# Recognition of an ABM domain protein by a nanobody

The target was an ABM domain-containing protein from an unclassified Novosphingobium.

Target sequence: MDLLIKHYVLRAKEGAAEALLAELGRLSELLSALDGVVGVDIWQDEADANRCIFIERWQSAAHYAEGSQRIDKAAFKALIAHLGAPPEVSTLNARGVGEG

Starting nanobody, numbered sequentially along the chain: QVQLQESGGGLVQAGGSLRLSCAASGRTFSILAMGWFRQAPGKEREFVAAVDVGDGTTYNADSVKGRFTISRDNAKNTVSLQMNSLKPEDTAVYYCAAFVDNPDSTIPTVYWGQGTQVTVSS

Predicted complex (target, then binder):
């Protein structure tokens, strides 16, 4: 079964990294309650605290298509004030992963 | 595929006013919010103001609170930024931004304009 991966690079404006991470944490909680979400990861670049990675792992593309429509858009609007650059998004399919 | 066109930038003396305008066009995903960021020479782009398209809630950076007012024309997907009591520190390229609900992205897609220069002289 190939997971669908949504991979976001988010760049906080100077001084806003902790606020951005807090908003991403709230988004993670919302997503984790949705059917078809396998996991959500939030990573911060060790060398650049303003660079954050947000990863959604979905059971399938179909689960993503259904589940993404249920997300409260207000959670995303709170990110606007903390951004220093446009978010970069990639949609990826997991390949060749082992069972953990 | 949202296209943003800014207007209203220019040169103004300290204490003066300018009004920026931004019109969104193109085939439509739902716009969730529109706003303004600015970038001064040698600095990172920073948030200035935004308005929620649904409920009209406005957000302002502390550095411009009380001086700048964002407003939206509900009929036109147009946002304006009234900038009063301008200071030399407000000198920057001002970028319009639209936050768009894109079904291919959980986090809203951000579209940017090309930017308009605002220069505030002493």

All structures and binding outcomes described here came from prediction, and none was measured.

## CDR3 and the neighboring loops

The first candidate changed the binder's serine 105 to threonine and proline 108 to valine. In CDR3, Ser105 had formed a backbone hydrogen bond with the target's Tyr64, and Pro108 had rested against its Phe76. The pair was predicted to make the binder less potent than the starting design, which remained the current lead. No reliable bound structure emerged. Losing the proline's rigidity may have loosened the loop, although the threonine could also have been responsible.

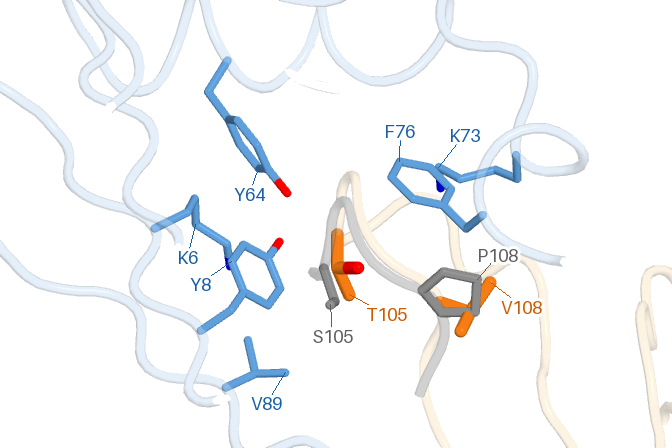
Serine 105 to threonine and proline 108 to valine near the target's Tyr64 and Phe76, with old side chains gray, new ones orange and target residues blue. Dashes in these pictures mark polar contacts in a single prediction; the text counts only contacts that most of the models share.

The next replacement, glycine 54 to serine, fell in CDR2, where the glycine had made no lasting contact with the target. It was likely neutral for binding and was not kept. Ser54 formed a hydrogen bond to the target's Lys77, but such a bond to an exposed lysine competes with water and probably added little.

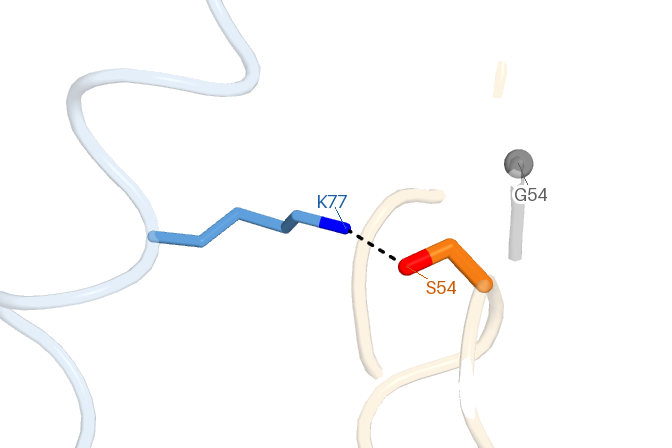
Glycine 54 to serine beside the target's Lys77.

Leucine 32 to glutamate was then combined with aspartate 104 to asparagine. Leu32, in CDR1, had lain against the target's Lys73, while Asp104, in CDR3, had a backbone hydrogen bond with its Lys6. Engagement with the target likely weakened relative to the current lead, and the complex could not be modelled with confidence. Either the loss of nonpolar packing along Lys73 or the removal of a negative charge near Lys6 might have accounted for this.

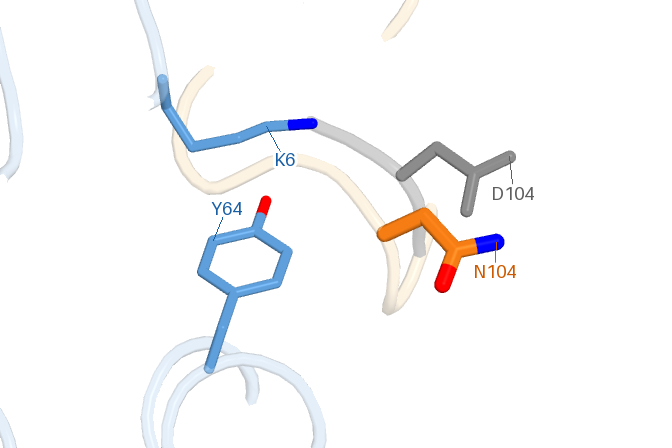
Aspartate 104 to asparagine near the target's Lys6 and Tyr64.

Another candidate changed phenylalanine 99 to isoleucine and isoleucine 107 to valine, both in CDR3. Phe99 had touched the target's Ile80, and Ile107 had occupied a hydrophobic pocket lined by its Tyr8, Leu10, Leu27, Phe76 and Leu79. The prediction classed the pair as affinity-reducing and gave no dependable binding arrangement. Both new side chains were smaller, so they may have left the nonpolar surfaces poorly filled.

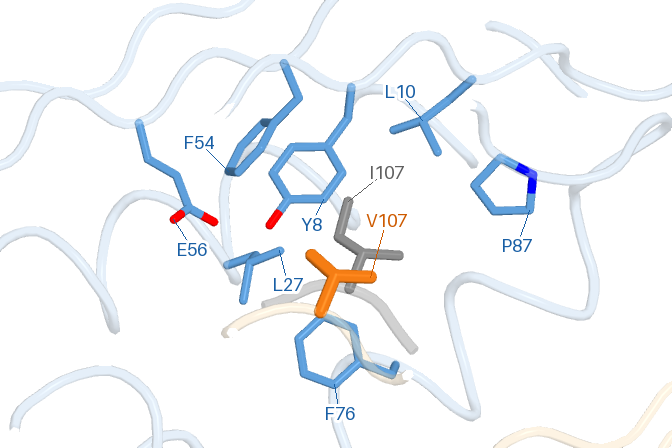
Isoleucine 107 to valine among the target's Tyr8, Leu10, Leu27, Phe54 and Phe76.

Threonine 106 to isoleucine altered the adjacent CDR3 position. Thr106 had hydrogen-bonded to the target's Tyr8, Glu56 and Tyr64 and packed against residues including Leu31, Ile71 and Phe76. Predicted binding resembled that of the current lead, which stayed in place. Ile106 gave up the side-chain hydrogen bonds, kept a backbone bond with the target's Tyr8, and nestled against its Leu31, Tyr64, Ser68 and Ile71. Hydrophobic packing apparently compensated for the lost polar contacts.

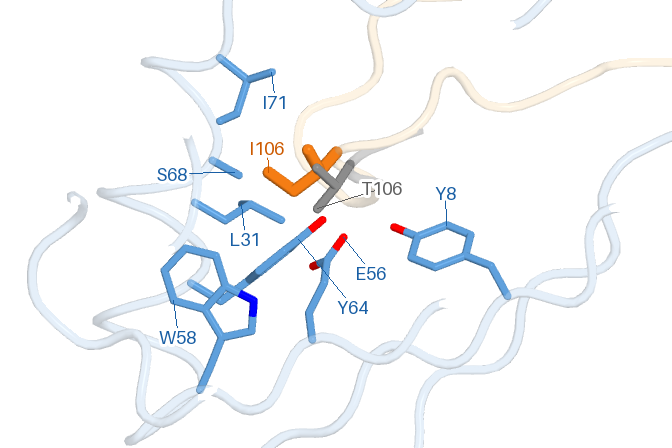
Threonine 106 to isoleucine among the target's Tyr8, Leu31, Glu56, Tyr64, Ser68 and Ile71.

## The helical face around Lys77

Aspartate 52 to glycine was paired with phenylalanine 99 to asparagine. Asp52, in CDR2, had lain against the target's Lys77 and formed a salt bridge with it, while Phe99 had met its Ile80. With both replacements applied, binding was presumably reduced, and the model found no convincing placement for the binder. The pair removed a charged contact and an aromatic surface together, so their separate costs could not be resolved.

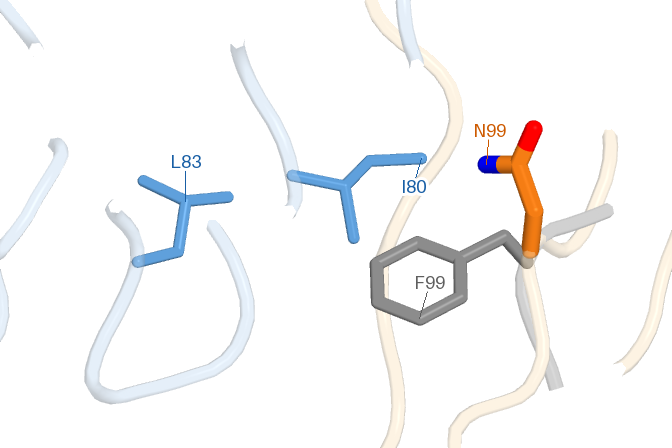
Phenylalanine 99 to asparagine near the target's Ile80 and Leu83.

Aspartate 52 to arginine, tried alone, reversed the charge of the residue paired with the target's Lys77. It was predicted to leave the binder less potent than the current lead. Again the bound structure was uncertain. A positive side chain facing Lys77 would plausibly have turned attraction into repulsion.

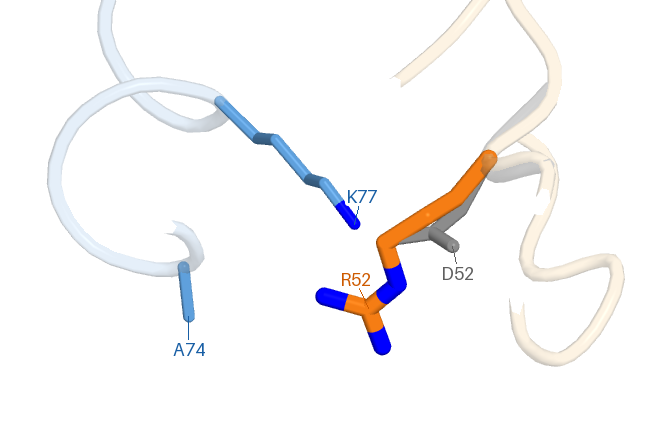
Aspartate 52 to arginine near the target's Ala74 and Lys77, with the variant laid onto the earlier design's pose.

The following candidate changed serine 30 to asparagine and aspartate 52 to tryptophan. Ser30, in CDR1, had no stable partner on the target, whereas Asp52 still held its salt bridge to the target's Lys77. The combination was likely beneficial for binding by a large margin, and it became the current lead. Asn30 remained out of steady contact, but Trp52 spread across the target's Lys73, Phe76, Lys77 and Ile80. The binder's Tyr59 also reached the target's Ala81, while Val110 lost its packing on the target's Pro87. Lysines have long nonpolar stems, and covering these with a broad ring may have been worth more than the salt bridge, although this candidate did not separate the two replacements.

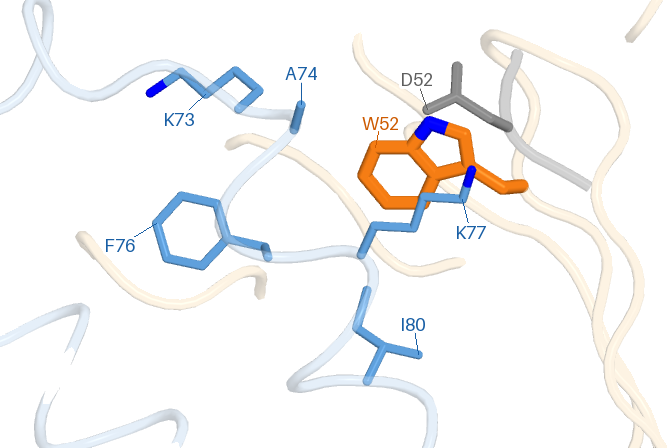
Aspartate 52 to tryptophan beside the target's Lys73, Ala74, Phe76, Lys77 and Ile80.

## Ile80, the proline loop and their surroundings

Valine 110 to leucine lengthened a CDR3 side chain that had only grazed the target's Pro86 and Pro87. Engagement with the target likely intensified, and this candidate became the current lead. Leu110 packed against the target's Ile80, Leu83, Pro86 and Pro87. The binder's Phe47 gained contact with the target's Ile80 and Ala81, and Ala50 also met Ile80, which Trp52 no longer touched. Leucine's extra reach probably filled the nonpolar space between the helix and the following loop.

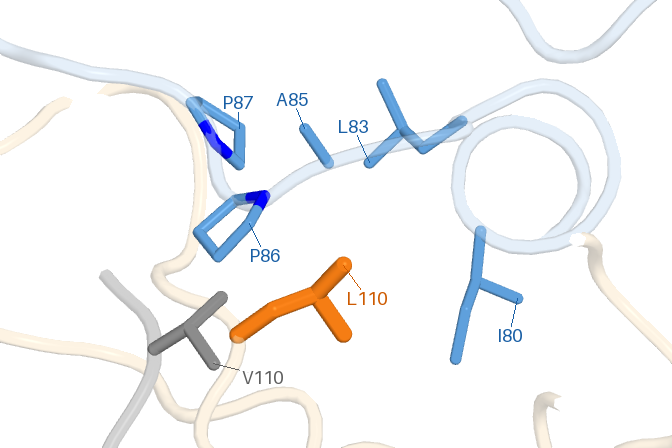
Valine 110 to leucine among the target's Ile80, Leu83, Ala85, Pro86 and Pro87.

Leucine 32 to phenylalanine was next combined with leucine 110 to isoleucine. Leu32 had rested on the target's Lys73, and Leu110 had spanned its Ile80, Leu83 and both prolines. The model marked the pair as strongly affinity-reducing, and it was set aside. Phe32 still touched Lys73, but Ile110 retained only the prolines. The binder also lost the packing of Ala50 on the target's Ile80 and of Trp52 on its Phe76, along with Thr57's hydrogen bond to Lys77. Isoleucine branches closer to the backbone than leucine and may have fitted less well, though the bulkier Phe32 could also have shifted the binder.

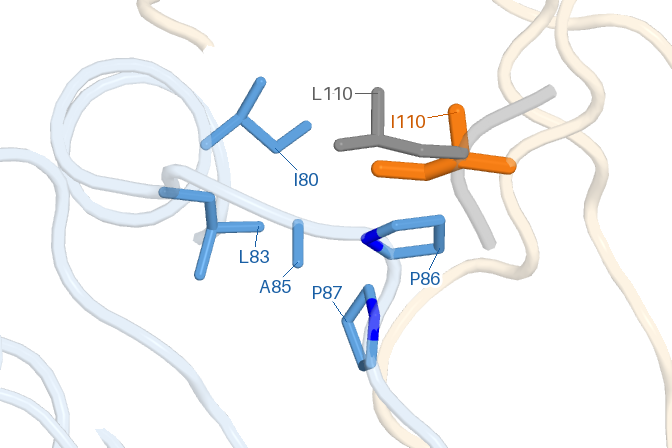
Leucine 110 to isoleucine near the target's Ile80, Leu83, Pro86 and Pro87.

Threonine 57 to glutamine altered the CDR2 residue that had hydrogen-bonded to the target's Lys77. Computed binding was about level with that of the current lead, and threonine was retained. Gln57 made a hydrogen bond to the same lysine, suggesting that either neutral polar side chain could serve.

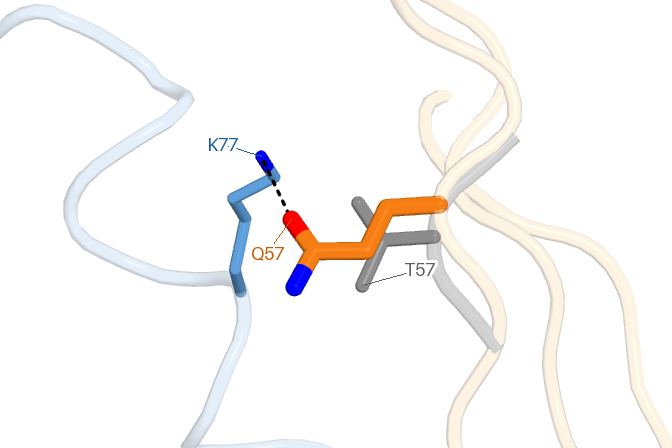
Threonine 57 to glutamine beside the target's Lys77.

Phenylalanine 99 to tyrosine came together with proline 108 to leucine. Phe99 now lay against the target's Leu79 and Ile80, and Pro108 against its Phe76. With these replacements applied, binding was presumably much reduced. Tyr99 kept Ile80 but lost Leu79, while Leu108 still touched Phe76. The binder's Phe47 moved from the target's Ile80 and Ala81 to its Gly84, and Ala50 lost Ile80. An added hydroxyl in a nonpolar site, a less constrained loop, or both may have caused this slippage.

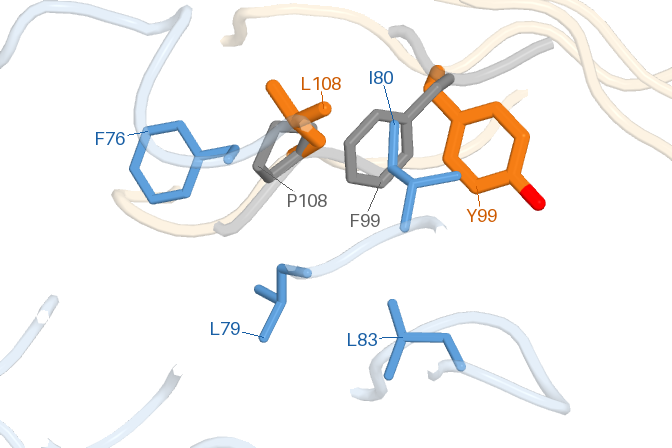
Phenylalanine 99 to tyrosine and proline 108 to leucine near the target's Phe76, Leu79, Ile80 and Leu83.

## The rim at Asp72 and Lys73

A further candidate changed glycine 54 to arginine in CDR2 and threonine 109 to serine in CDR3. Neither original residue had maintained contact with the target. The pair was predicted to make the binder more potent, and it became the current lead. Arg54 formed a salt bridge with the target's Asp72, whereas Ser109 found no steady partner. The binder's Thr106 gained packing on the target's Leu31 and a backbone hydrogen bond with its Lys73, while Ile107 lost the target's Leu27. Arginine offered length and charge that the earlier serine at position 54 lacked, making the bridge a plausible explanation, but an indirect effect of Ser109 could not be excluded.

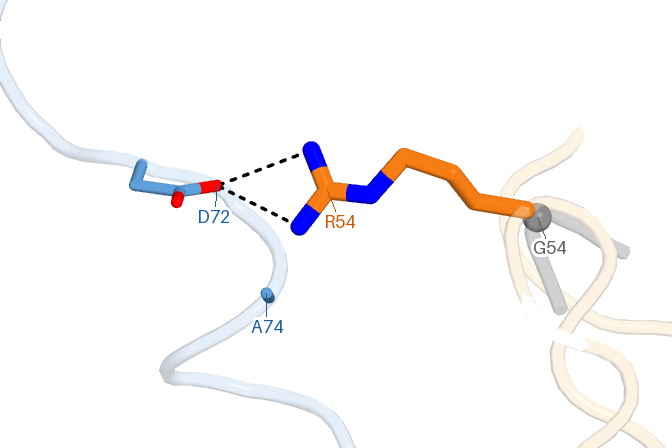
Glycine 54 to arginine near the target's Asp72 and Ala74.

Serine 105 to aspartate was joined by threonine 106 to alanine. Ser105 had merely brushed the target's Tyr8, Tyr64, Lys73 and Val89. Thr106 had hydrogen-bonded to its Tyr8, Glu56, Tyr64 and Lys73 and packed on Leu31 and Glu56. The pair was likely highly detrimental to binding relative to the current lead. The binder adopted a different pose, with Asp105 forming a backbone hydrogen bond to the target's Lys73 and Ala106 touching its Ser68. Alanine supplied neither threonine's hydroxyl nor isoleucine's bulk, which may have released the loop, although the new charge at position 105 could have contributed.

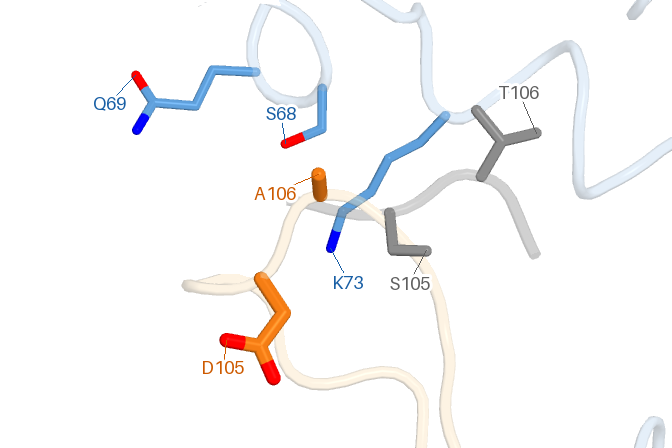
Threonine 106 to alanine and serine 105 to aspartate near the target's Ser68, Gln69 and Lys73, with the old binder laid onto the new pose.

Aspartate 101 to tyrosine was tried with leucine 110 to valine. Asp101, in CDR3, had packed against the target's Lys73 and formed a salt bridge with it, while Leu110 touched its Ile80 and Pro86. Engagement likely fell far below that of the current lead. Tyr101 kept the packing without the bridge, and Val110 reached only the target's Pro87. The framework residues Phe37 and Phe47 both left the target's Ile80, finding its Ala85 and Gly84 respectively. Valine had already compared unfavorably with leucine at position 110, and losing the charge pair may have added to the cost.

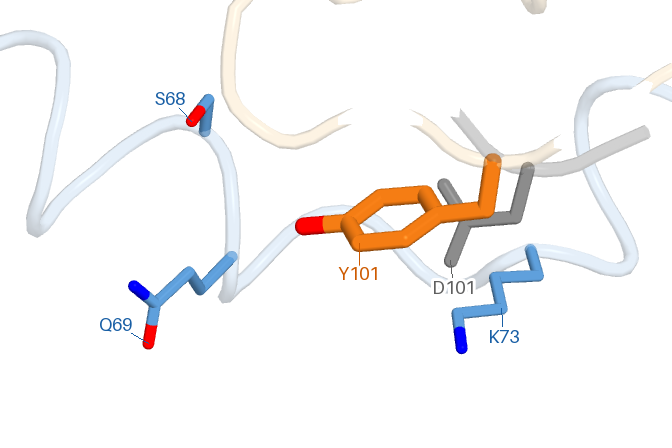
Aspartate 101 to tyrosine near the target's Ser68, Gln69 and Lys73.

## Packing around Phe76 and the adjoining helix

The next candidate changed phenylalanine 99 to proline and isoleucine 107 to alanine. Phe99 had covered the target's Phe76, Leu79 and Ile80, and Ile107 had sat among its Tyr8, Leu10, Phe54 and Pro87. The prediction rated the pair as severely affinity-reducing, and no trustworthy complex resulted. Both replacements removed substantial hydrophobic surface, and proline may also have distorted the base of CDR3.

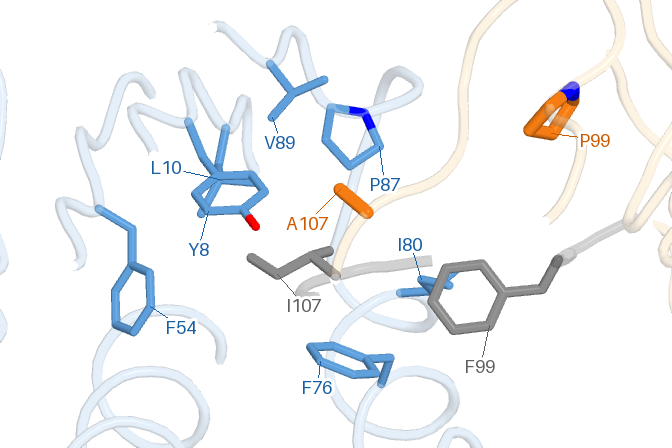
Isoleucine 107 to alanine and phenylalanine 99 to proline near the target's Tyr8, Leu10, Phe54, Phe76 and Ile80.

Arginine 54 to leucine was combined with proline 108 to leucine. Arg54 had formed the salt bridge with the target's Asp72, and Pro108 had rested on its Phe76. Predicted binding trailed far behind that of the current lead. Leu54 made no lasting contact, while Leu108 stayed against Phe76. The binder's Phe37 and Ala50 lost the target's Ile80, although Trp52 gained it, and Phe47 lost the target's Ala81. A similar shift had accompanied Leu108 before, hinting that proline helped position the binder, but the missing bridge may also have mattered.

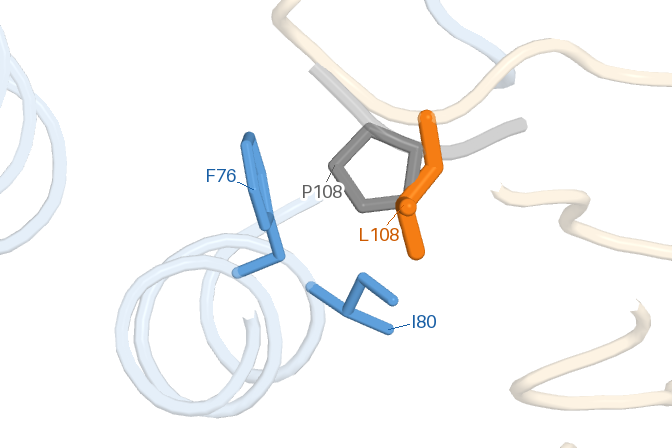
Proline 108 to leucine near the target's Phe76 and Ile80.

Tryptophan 52 to aspartate restored the starting residue at a position now packed against the target's Lys73, Ala74 and Lys77. With this single replacement, binding was presumably reduced, so tryptophan stayed. Asp52 recovered the salt bridge with Lys77 but no longer covered Lys73 or Ala74. Hydrogen bonds from the binder's Thr57 to the target's Lys77 and from the Thr106 backbone to its Tyr64 also disappeared. This comparison isolated position 52 and supported the inference that broad aromatic packing suited it better than a charge pair.

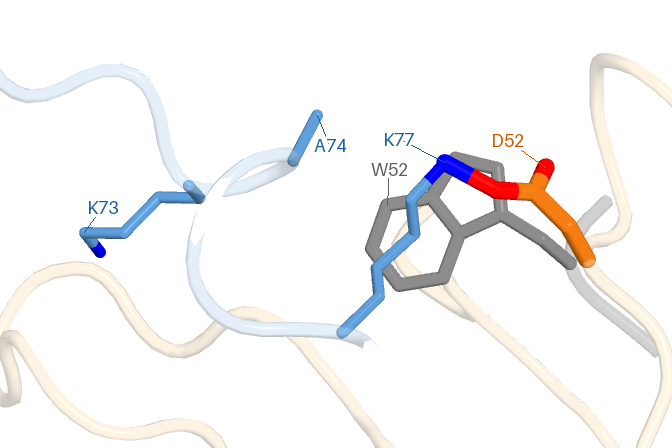
Tryptophan 52 to aspartate near the target's Lys73, Ala74 and Lys77.

Aspartate 101 to leucine was paired with proline 108 to aspartate. Asp101 had formed the salt bridge with the target's Lys73, and Pro108 had packed on its Phe76. The replacements were predicted to leave the binder much less potent than the current lead, and the binding geometry could not be established. Removing a charge beside a lysine and introducing one beside an aromatic ring may both have been unfavorable.

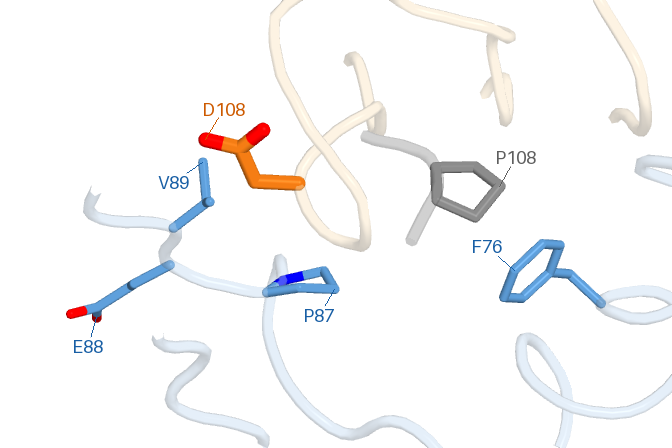
Proline 108 to aspartate near the target's Phe76, Pro87, Glu88 and Val89, with the variant laid onto the earlier design's pose.

## The assembled interface

The best design carried serine 30 to asparagine, aspartate 52 to tryptophan, glycine 54 to arginine, threonine 109 to serine and valine 110 to leucine. It was predicted to bind far better than the starting nanobody, and its interface was modelled with confidence.

Final sequence: QVQLQESGGGLVQAGGSLRLSCAASGRTFNILAMGWFRQAPGKEREFVAAVWVRDGTTYNADSVKGRFTISRDNAKNTVSLQMNSLKPEDTAVYYCAAFVDNPDSTIPSLYWGQGTQVTVSS

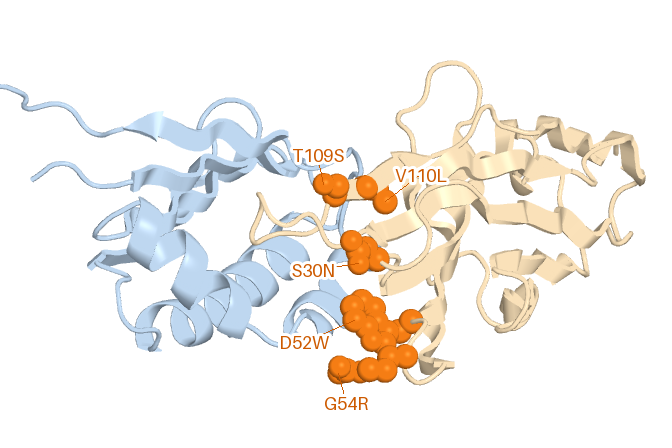
The final complex, with the target pale blue, the binder pale orange and side chains that differ from the start shown as orange spheres.

The predictions favored a hydrophobic core with charged contacts at its edge. The clearest preferences in the binder were for tryptophan at position 52, lying across the target's Lys73, Ala74 and Lys77, and leucine at position 110, reaching its Ile80 and Pro86. The binder's Phe37, Phe47, Ala50 and Phe99 also surrounded the target's Ile80, while Ile107 filled the pocket by its Tyr8, Leu10 and Phe54, and Pro108 met its Phe76. Binder position 106 accepted either hydrogen-bonding threonine or well-packed isoleucine.

At the edge, the favored design placed Arg54 opposite the target's Asp72, Asp101 opposite its Lys73, and Asp55 and a neutral polar residue at position 57 beside its Lys77. The predictions argued against arginine at binder position 52 and valine at position 110. They also discouraged shrinking Ile107, reducing Thr106 to alanine, or replacing Phe99, Asp101 or Pro108, although those warnings rested on paired replacements whose individual effects remained unresolved.